# Single substitutions in a minibinder against an OsmC family peroxiredoxin

The binder covered a stretch of β-sheet on an OsmC family peroxiredoxin from Bacteroidota, together with the target's C-terminus and the edge of a neighboring helix. Valines gave this surface a hydrophobic center, bordered by polar and charged side chains.

Target sequence: MKAKVTAKWQGDFKNGSGNFDAAHSAIGSSVFKHNKSEGENTATNPEELMAAAHAACYTMTLNYILTSKGIEAESLETSCTITATSFDITNSDLVLNAKISGLNEEEFLNYAEQAKAMCPVGKAYKLEVSLVATLN

Starting binder, 72 residues: SSRLVNVVAANAEALYDMLRRNGDDDADTIDRAERSFERFFNRKVDKYDPSPDEIREARSIMDRVFAALRAS

Here is the predicted structure of the unmutated complex.
């Protein structure tokens, strides 16, 4: 399976911005820039895209594991926070809140950790990954 | 900046937001969440080998978050 996204940039590093050229993708022509403010919804950045990718991948991987065991969750909610310095992305921190009837906490935590280890996006990242998982 | 303090703060904030927004803040749920957070916290202490001051600061953040959850 392949996914293709082209990034175009205009201007210099500090004052410029970019957009994606991905007409056949939900990414479309979204804008990205170096100095995105926290909470800004008019542009994205590499760290936000990495967080979205990891959160999605983790959630899908956990759902795959649960489905293979005949377990259907009422809900799975995953937050991912990417932490970066000037030239390094150092952490991807996952928080999972799951609602799953009939699953004990020990089994749940084992599946949650298994999903962290198996998640393809997490395995591709060269950084530290953490997980806090809560069963409701 | 401290690796332990930063990662504890990020995870605690995310957990707080998720539990409060979903209304998943009954006593049993908060107790389970705290046990999970303790396990995570101890693993990071072992991995990062932080200073005692860093441990104390990170523990303070954790304790404040769970106290805030229980006060609601």
């Amino acid at each position: 399976m392949k996914a293709k996204v082209t990034a175009k940039w205009q201007g210099d590093f500090k004052n410029g911005s970019g957009n994606f050229d991905a007409a056949h993708s939900a990414i479309g022509s979204s804008v990205f820039k170096h100095n995105k403010s926290e909470g800004e919804n008019t542009a994205t950045n590499p760290e936000e895209l990495m967080a979205a990718a990891h959160a999605a991948c983790y959630t899908m991987t956990l759902n795959y594991i649960l489905t293979s065991k005949g377990i259907e969750a009422e809900s799975l909610e995953t937050s991912c926070t990417i932490t970066a310095t000037s030239f390094d992305i150092t952490n991807s921190d996952l928080v999972l809140n799951a609602k799953i009837s009939g699953l004990n906490e020990e089994e749940f935590l084992n599946y949650a950790e298994q999903a962290k280890a198996m998640c393809p996006v997490g395995k591709a990242y060269k950084l530290e990954v953490s997980l806090v998982a809560t069963l409701n | 900046s401290s690796r332990l303090v930063n990662v504890v703060a990020a995870n605690a904030e995310a957990l707080y937001d998720m539990l409060r927004r979903n209304g998943d803040d009954d006593a049993d749920t908060i107790d389970r969440a705290e046990r999970s957070f303790e396990r995570f916290f101890n693993r990071k202490v072992d991995k990062y080998d932080p200073s005692p001051d860093e441990i104390r600061e990170a523990r303070s953040i954790m304790d404040r978050v769970f106290a805030a959850l229980r006060a609601s």

In the starting design, binder helix 1 crossed target D93, V95 and E77, while helix 2 followed the target's last strand from E128 to the terminal N136. All structures and outcomes were computed rather than measured, so every effect on binding is a prediction. Each variant was compared with the baseline, the best design up to that point.

## M18R

Binder M18, in helix 1, lay against target E77, V95, L96 and N97. The M18R variant's predicted engagement with the target faded sharply, and the baseline was kept. Arginine could not be placed with confidence. Although target E77 offered an opposite charge, burying a guanidinium group beside V95 probably cost more than it returned.

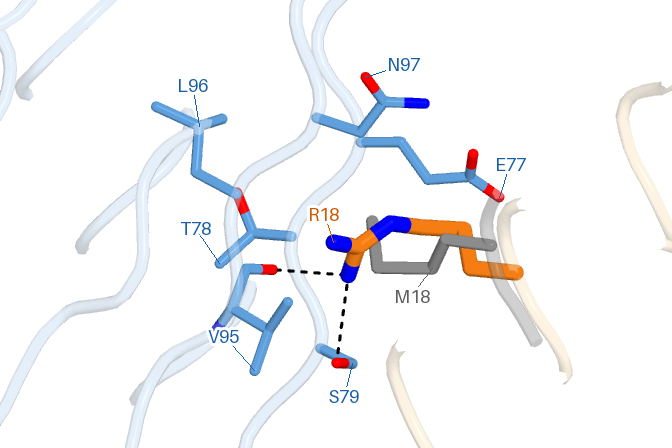
M18R near target E77, V95, L96 and N97, with the old side chain in gray, the new one in orange and target residues in blue. Each close-up shows one of several predicted models, with close polar atoms joined by dashes; the text counts only contacts that most of the models share.

## E57R

Binder E57, in helix 3, made no lasting contact with the target. When E57R was introduced, modeled binding stayed about the same, and the substitution was set aside. Arginine found no stable partner either, although binder K44 now rested against target E128. The position was probably too remote for a charge reversal to matter.

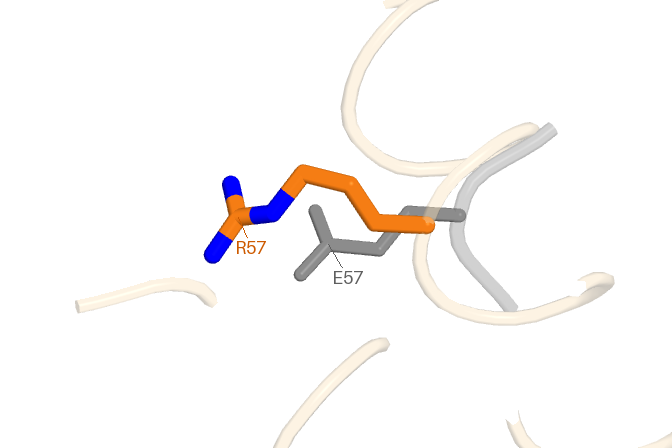
E57R, with no target residue close enough to be drawn.

## S36R

Binder S36, in helix 2, hydrogen-bonded to the backbone of target A133. Once S36R was in place, the binder was predicted to hold the target more loosely, so serine stayed. No reliable arrangement emerged for the arginine. A serine that reaches the target backbone implies a close approach, which likely left little room for a long side chain.

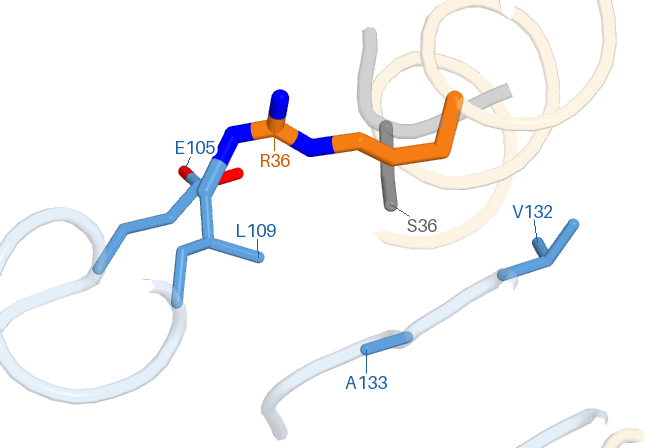
S36R near target E105, L109, V132 and A133.

## L15F

Binder L15, in helix 1, touched target V95. For L15F, binding was expected to fall, and leucine was retained. The ring reached target V132 and T134 as well as V95, and binder R39 and R43 gained polar contacts, but binder D24 and R32 lost their packing against target N136 and E105, respectively. The rigid ring may have shifted how the binder sat, offsetting its added contacts.

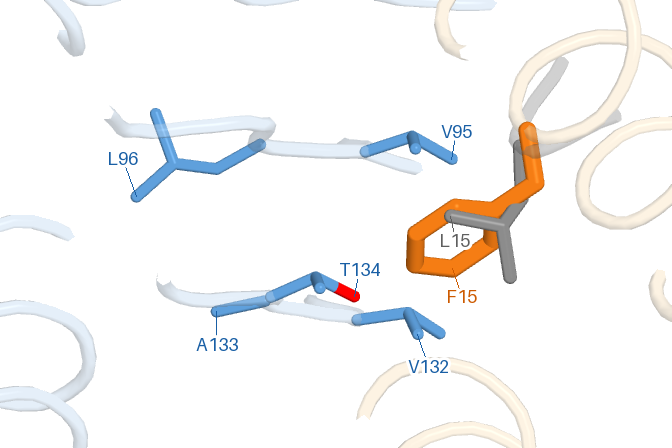
L15F near target V95, V132 and T134.

## M18W

This substitution replaced the binder methionine spanning target E77, V95, L96 and N97 with tryptophan. The M18W variant's computed engagement dropped steeply, leaving the baseline unchanged. The indole had no dependable placement. Taken with M18R, this suggested that the site needed a slim, flexible, nonpolar side chain, and that hydrophobicity alone was insufficient.

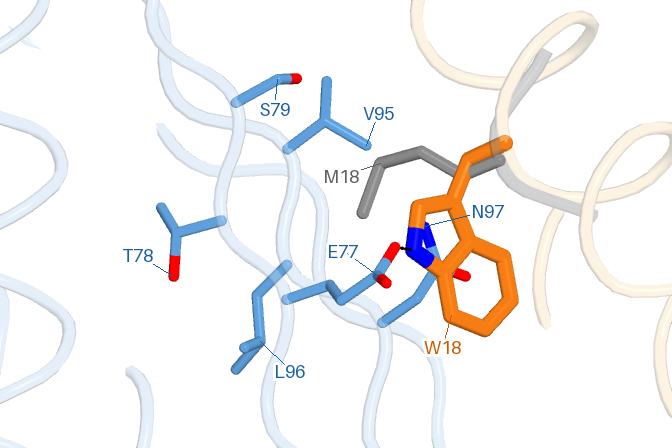
M18W near target E77, S79, V95 and N97.

## T29Y

Binder T29, early in helix 2, leaned on target N136 and hydrogen-bonded to it. When T29Y was introduced, predicted binding improved, and this variant became the baseline.

Tyrosine hydrogen-bonded to target N97 and lay across N97, T134 and N136. Elsewhere, binder M18 reached target S79 and binder R39 paired with target E105. Binder D24 lost its salt bridge to target K99, and both D24 and binder R32 lost some packing. The gain plausibly came from a ring that could span adjacent strands while its hydroxyl suited their polar side chains.

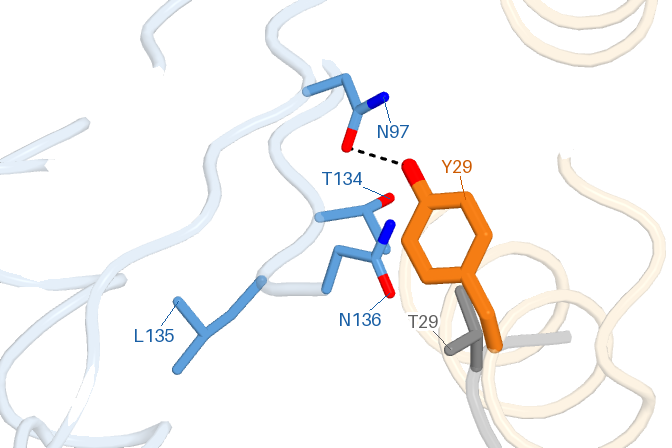
T29Y near target N97, T134, L135 and N136.

## A14Q

Binder A14, in helix 1, set its methyl group against target V95. With A14Q in place, the binder was modeled as binding more loosely, and alanine was kept. Glutamine touched target S79, T81 and V95 and hydrogen-bonded to T81 and to the backbones of T81 and D93, while binder N11 lost its packing on V95. The new bonds may not have repaid the cost of stripping water from an amide and fitting it into a tight space.

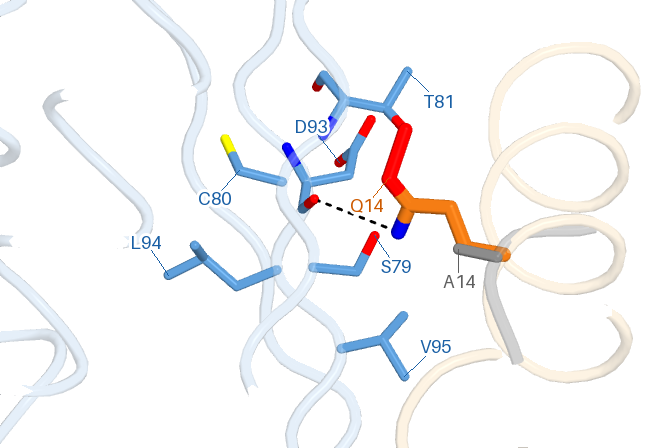
A14Q near target S79, T81, D93 and V95.

## K44Q

Binder K44, late in helix 2, formed a salt bridge with target E128. The K44Q variant's predicted engagement intensified, and the substitution joined T29Y in the baseline. Glutamine only grazed target S130, and binder Y48 lost its hydrogen bond and packing with target E128. These contacts did not explain the gain, although a neutral side chain may have eased repulsion among binder R43, K44 and K47.

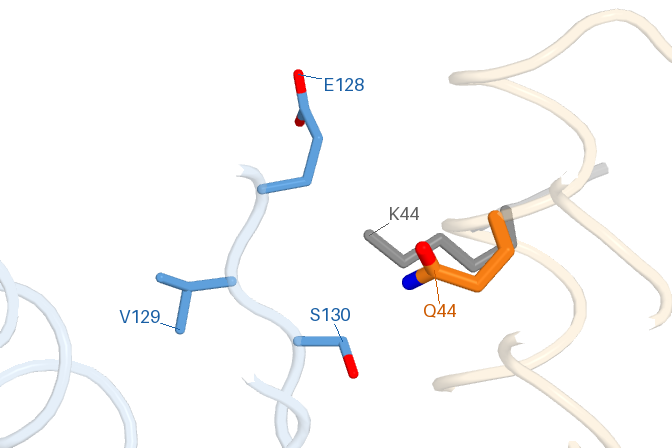
K44Q near target E128, V129 and S130.

## N11S

Binder N11, in helix 1, contacted target V95 and V132 and hydrogen-bonded to S130. When N11S was introduced, computed binding stayed about the same, and the baseline stood. Serine merely brushed target D93, V95 and V132. Binder F40 gained contact with target L131, and binder R43 lost a salt bridge to target E113. The asparagine's hydrogen bond thus appeared dispensable.

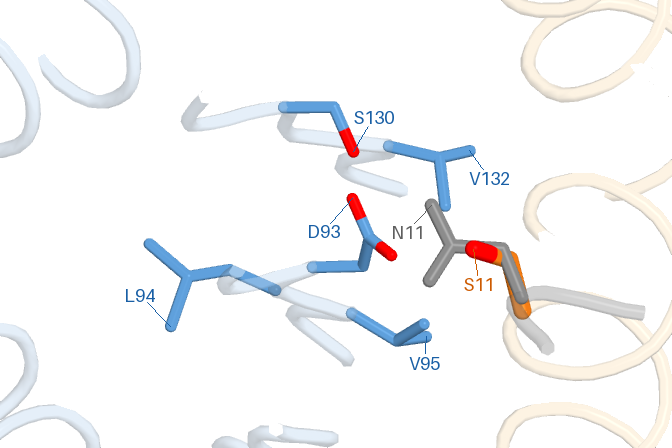
N11S near target D93, V95, S130 and V132.

## R32T

Binder R32, in helix 2, hydrogen-bonded to the backbone of target L135. Once R32T was made, the binder was predicted to bind far more loosely, so arginine remained. Threonine scarcely reached target T134, L135 and N136. Binder Y29 lost its packing on target T134 and L135, though binder S36 picked up T134. Threonine was probably too short to secure the end of the strand.

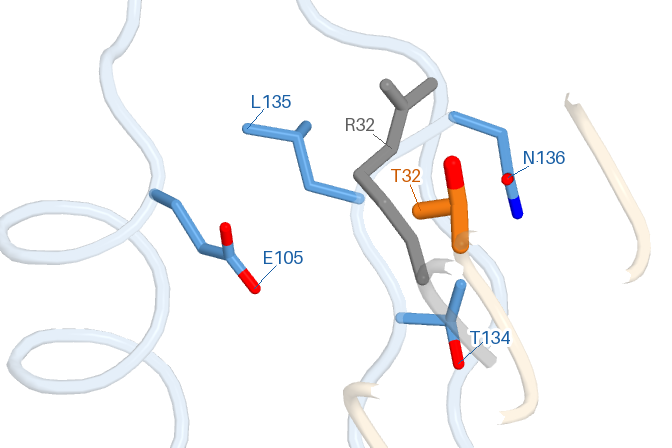
R32T near target E105, T134, L135 and N136.

## L15M

In the baseline, binder L15 still rested on target V95. For L15M, binding was expected to hold, and the substitution was not carried forward. Methionine touched target V95 and V132. Binder R32 and S36 gained contacts near the target's C-terminus, while binder Y29 lost target L135. A flexible chain apparently fitted where phenylalanine had fared worse, without offering more than leucine.

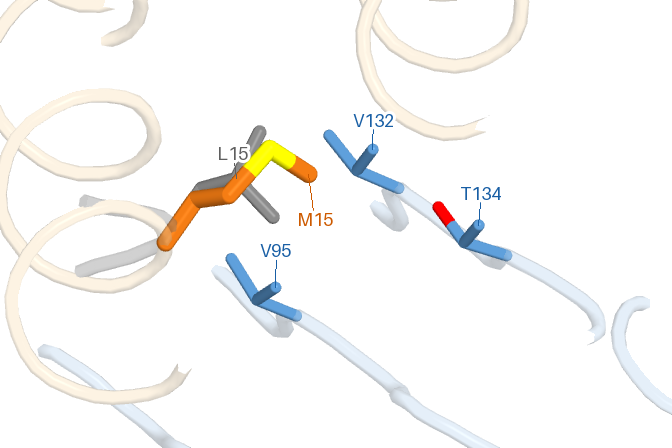
L15M near target V95, V132 and T134.

## R35K

Binder R35, in helix 2, formed a salt bridge with target E105. The R35K variant's modeled engagement remained steady, and arginine was kept. Lysine made no persistent target contact, and binder Y29, R32 and S36 changed contacts as they had with L15M. The lost bridge probably contributed little, perhaps because binder R39 could also pair with target E105.

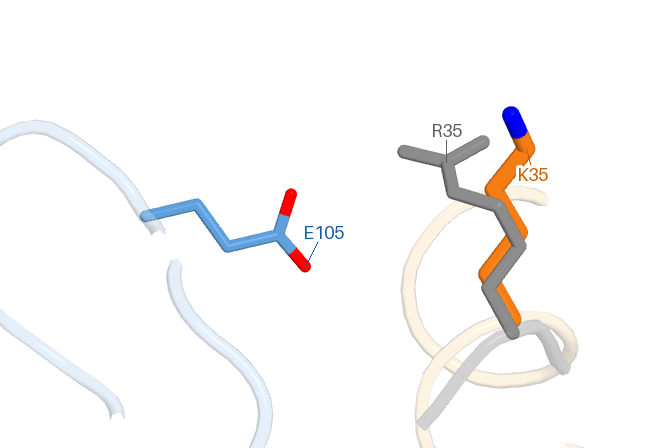
R35K near target E105.

## R32S

Serine replaced the binder arginine that bonded to the backbone of target L135. When R32S was introduced, predicted binding weakened greatly, and the variant was dropped. The serine's position could not be established with confidence. Since both small hydroxyl residues fared much worse, the likely cause was the loss of arginine's reach or charge rather than threonine's branching.

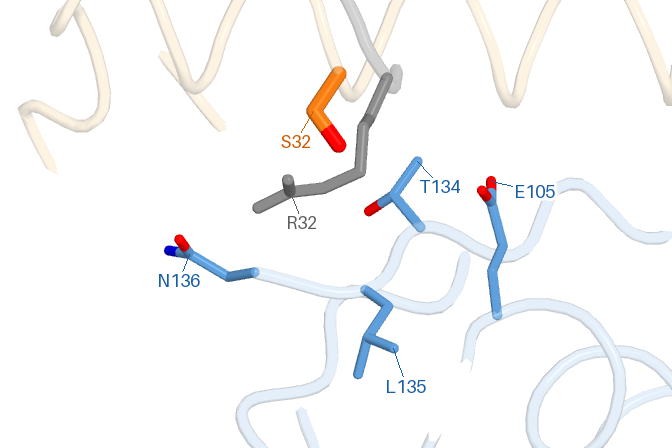
R32S near target E105, T134, L135 and N136.

## R43N

Binder R43, in helix 2, paired with target E113 and hydrogen-bonded to the backbone of target L131. With R43N in place, the binder was predicted to bind much as before, and the baseline did not change. Asparagine kept neither interaction and formed no stable replacement. These polar contacts probably gave little net benefit, as is common where water competes for them.

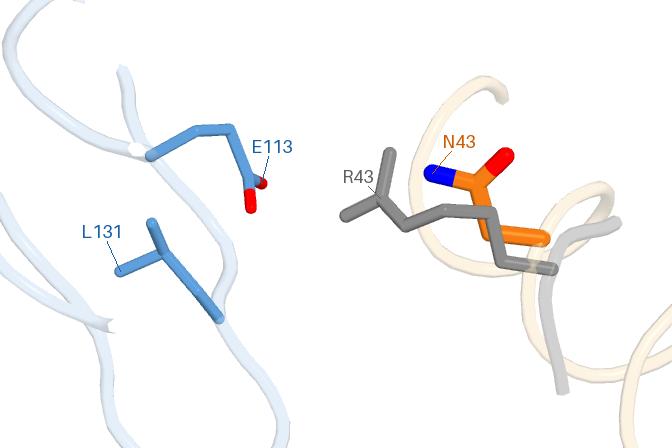
R43N near target E113 and L131.

## A10S

Binder A10, in helix 1, sat against target T81. For A10S, binding was expected to fall, so alanine stayed. Serine made only marginal contact with that threonine. The loss of a small nonpolar contact, serine's lower helix propensity, or both could have been responsible.

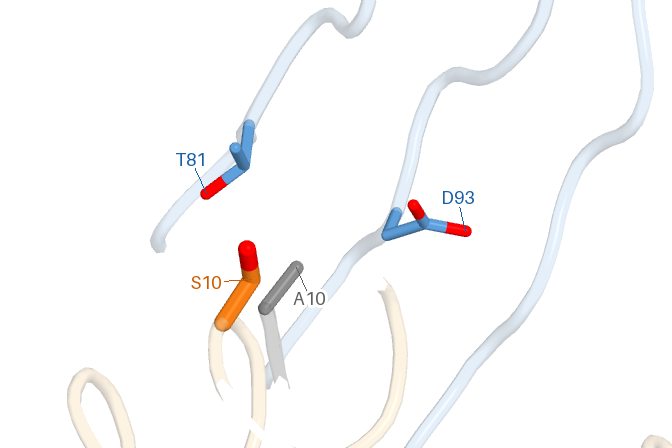
A10S near target T81 and D93.

## F40M

Binder F40, in helix 2, covered target S130 and V132. The F40M variant's predicted engagement strengthened, and it became the baseline, with T29Y and K44Q retained. Methionine kept the contact with target V132 and exchanged S130 for L131. Its flexible chain may have followed the strand more closely than the ring did. Contact with target L131 was unlikely to be the whole reason, since F40 had gained it in the N11S variant without a net benefit.

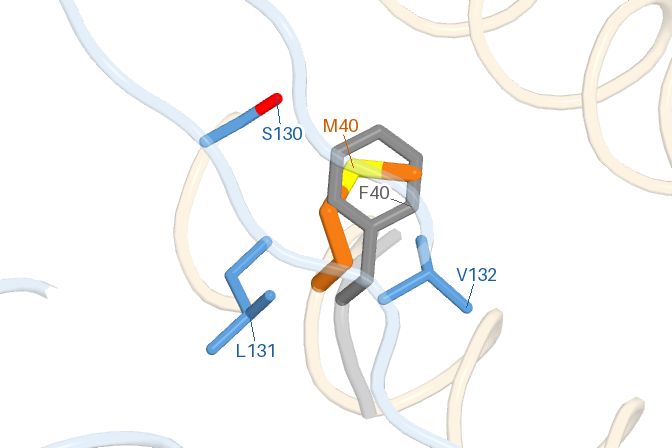
F40M near target S130, L131 and V132.

## R43K

In this baseline, binder R43 paired with target E113 but also lay near the positive charge of target K116. When R43K was introduced, computed binding stayed about the same, and arginine was retained. Lysine preserved the salt bridge without the close approach to target K116, while binder Y48 lost a hydrogen bond to target N91. As with R43N, the position appeared tolerant.

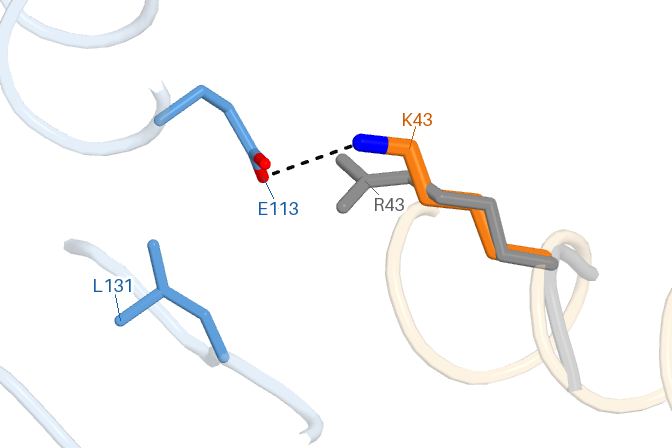
R43K near target E113 and L131.

## T29Y, F40M and K44Q together

The best design carried T29Y, F40M and K44Q. It was predicted to bind far better than the starting design, and its interface was modeled with confidence.

Final binder: SSRLVNVVAANAEALYDMLRRNGDDDADYIDRAERSFERMFNRQVDKYDPSPDEIREARSIMDRVFAALRAS

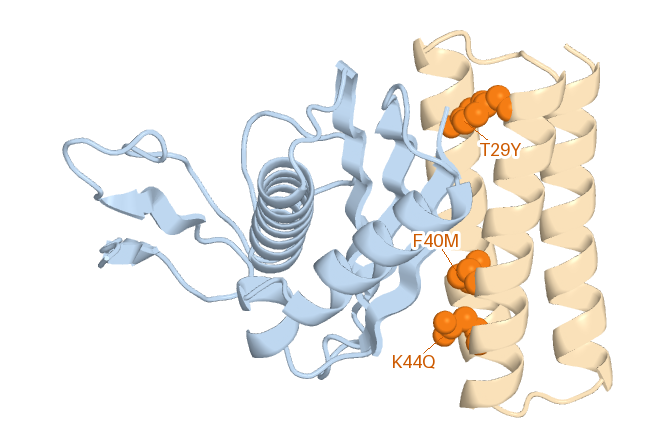
The final complex, with the target in pale blue, the binder in pale orange and the side chains changed by T29Y, F40M and K44Q as orange spheres.

Over the target's hydrophobic center at V95 and V132, the predictions favored nonpolar side chains of moderate size: methionine at binder positions 18 and 40, and leucine or methionine at 15. Aromatic rings fared worse at all three, as did arginine at 18. Where the helices approached the sheet closely, they favored alanine over serine at binder position 10, alanine over glutamine at 14, and a backbone-bonding serine over arginine at 36.

Near the target's C-terminus, the predictions favored reach combined with hydrogen bonding: tyrosine at binder position 29, extending to target N97, and arginine at 32, holding the backbone of target L135. Peripheral salt bridges mattered less, since those from binder positions 35 and 43 could each be lost and neutral glutamine was preferred to lysine at 44. The changes they most strongly disfavored were shortening binder R32 and placing a charged or bulky residue at binder position 18.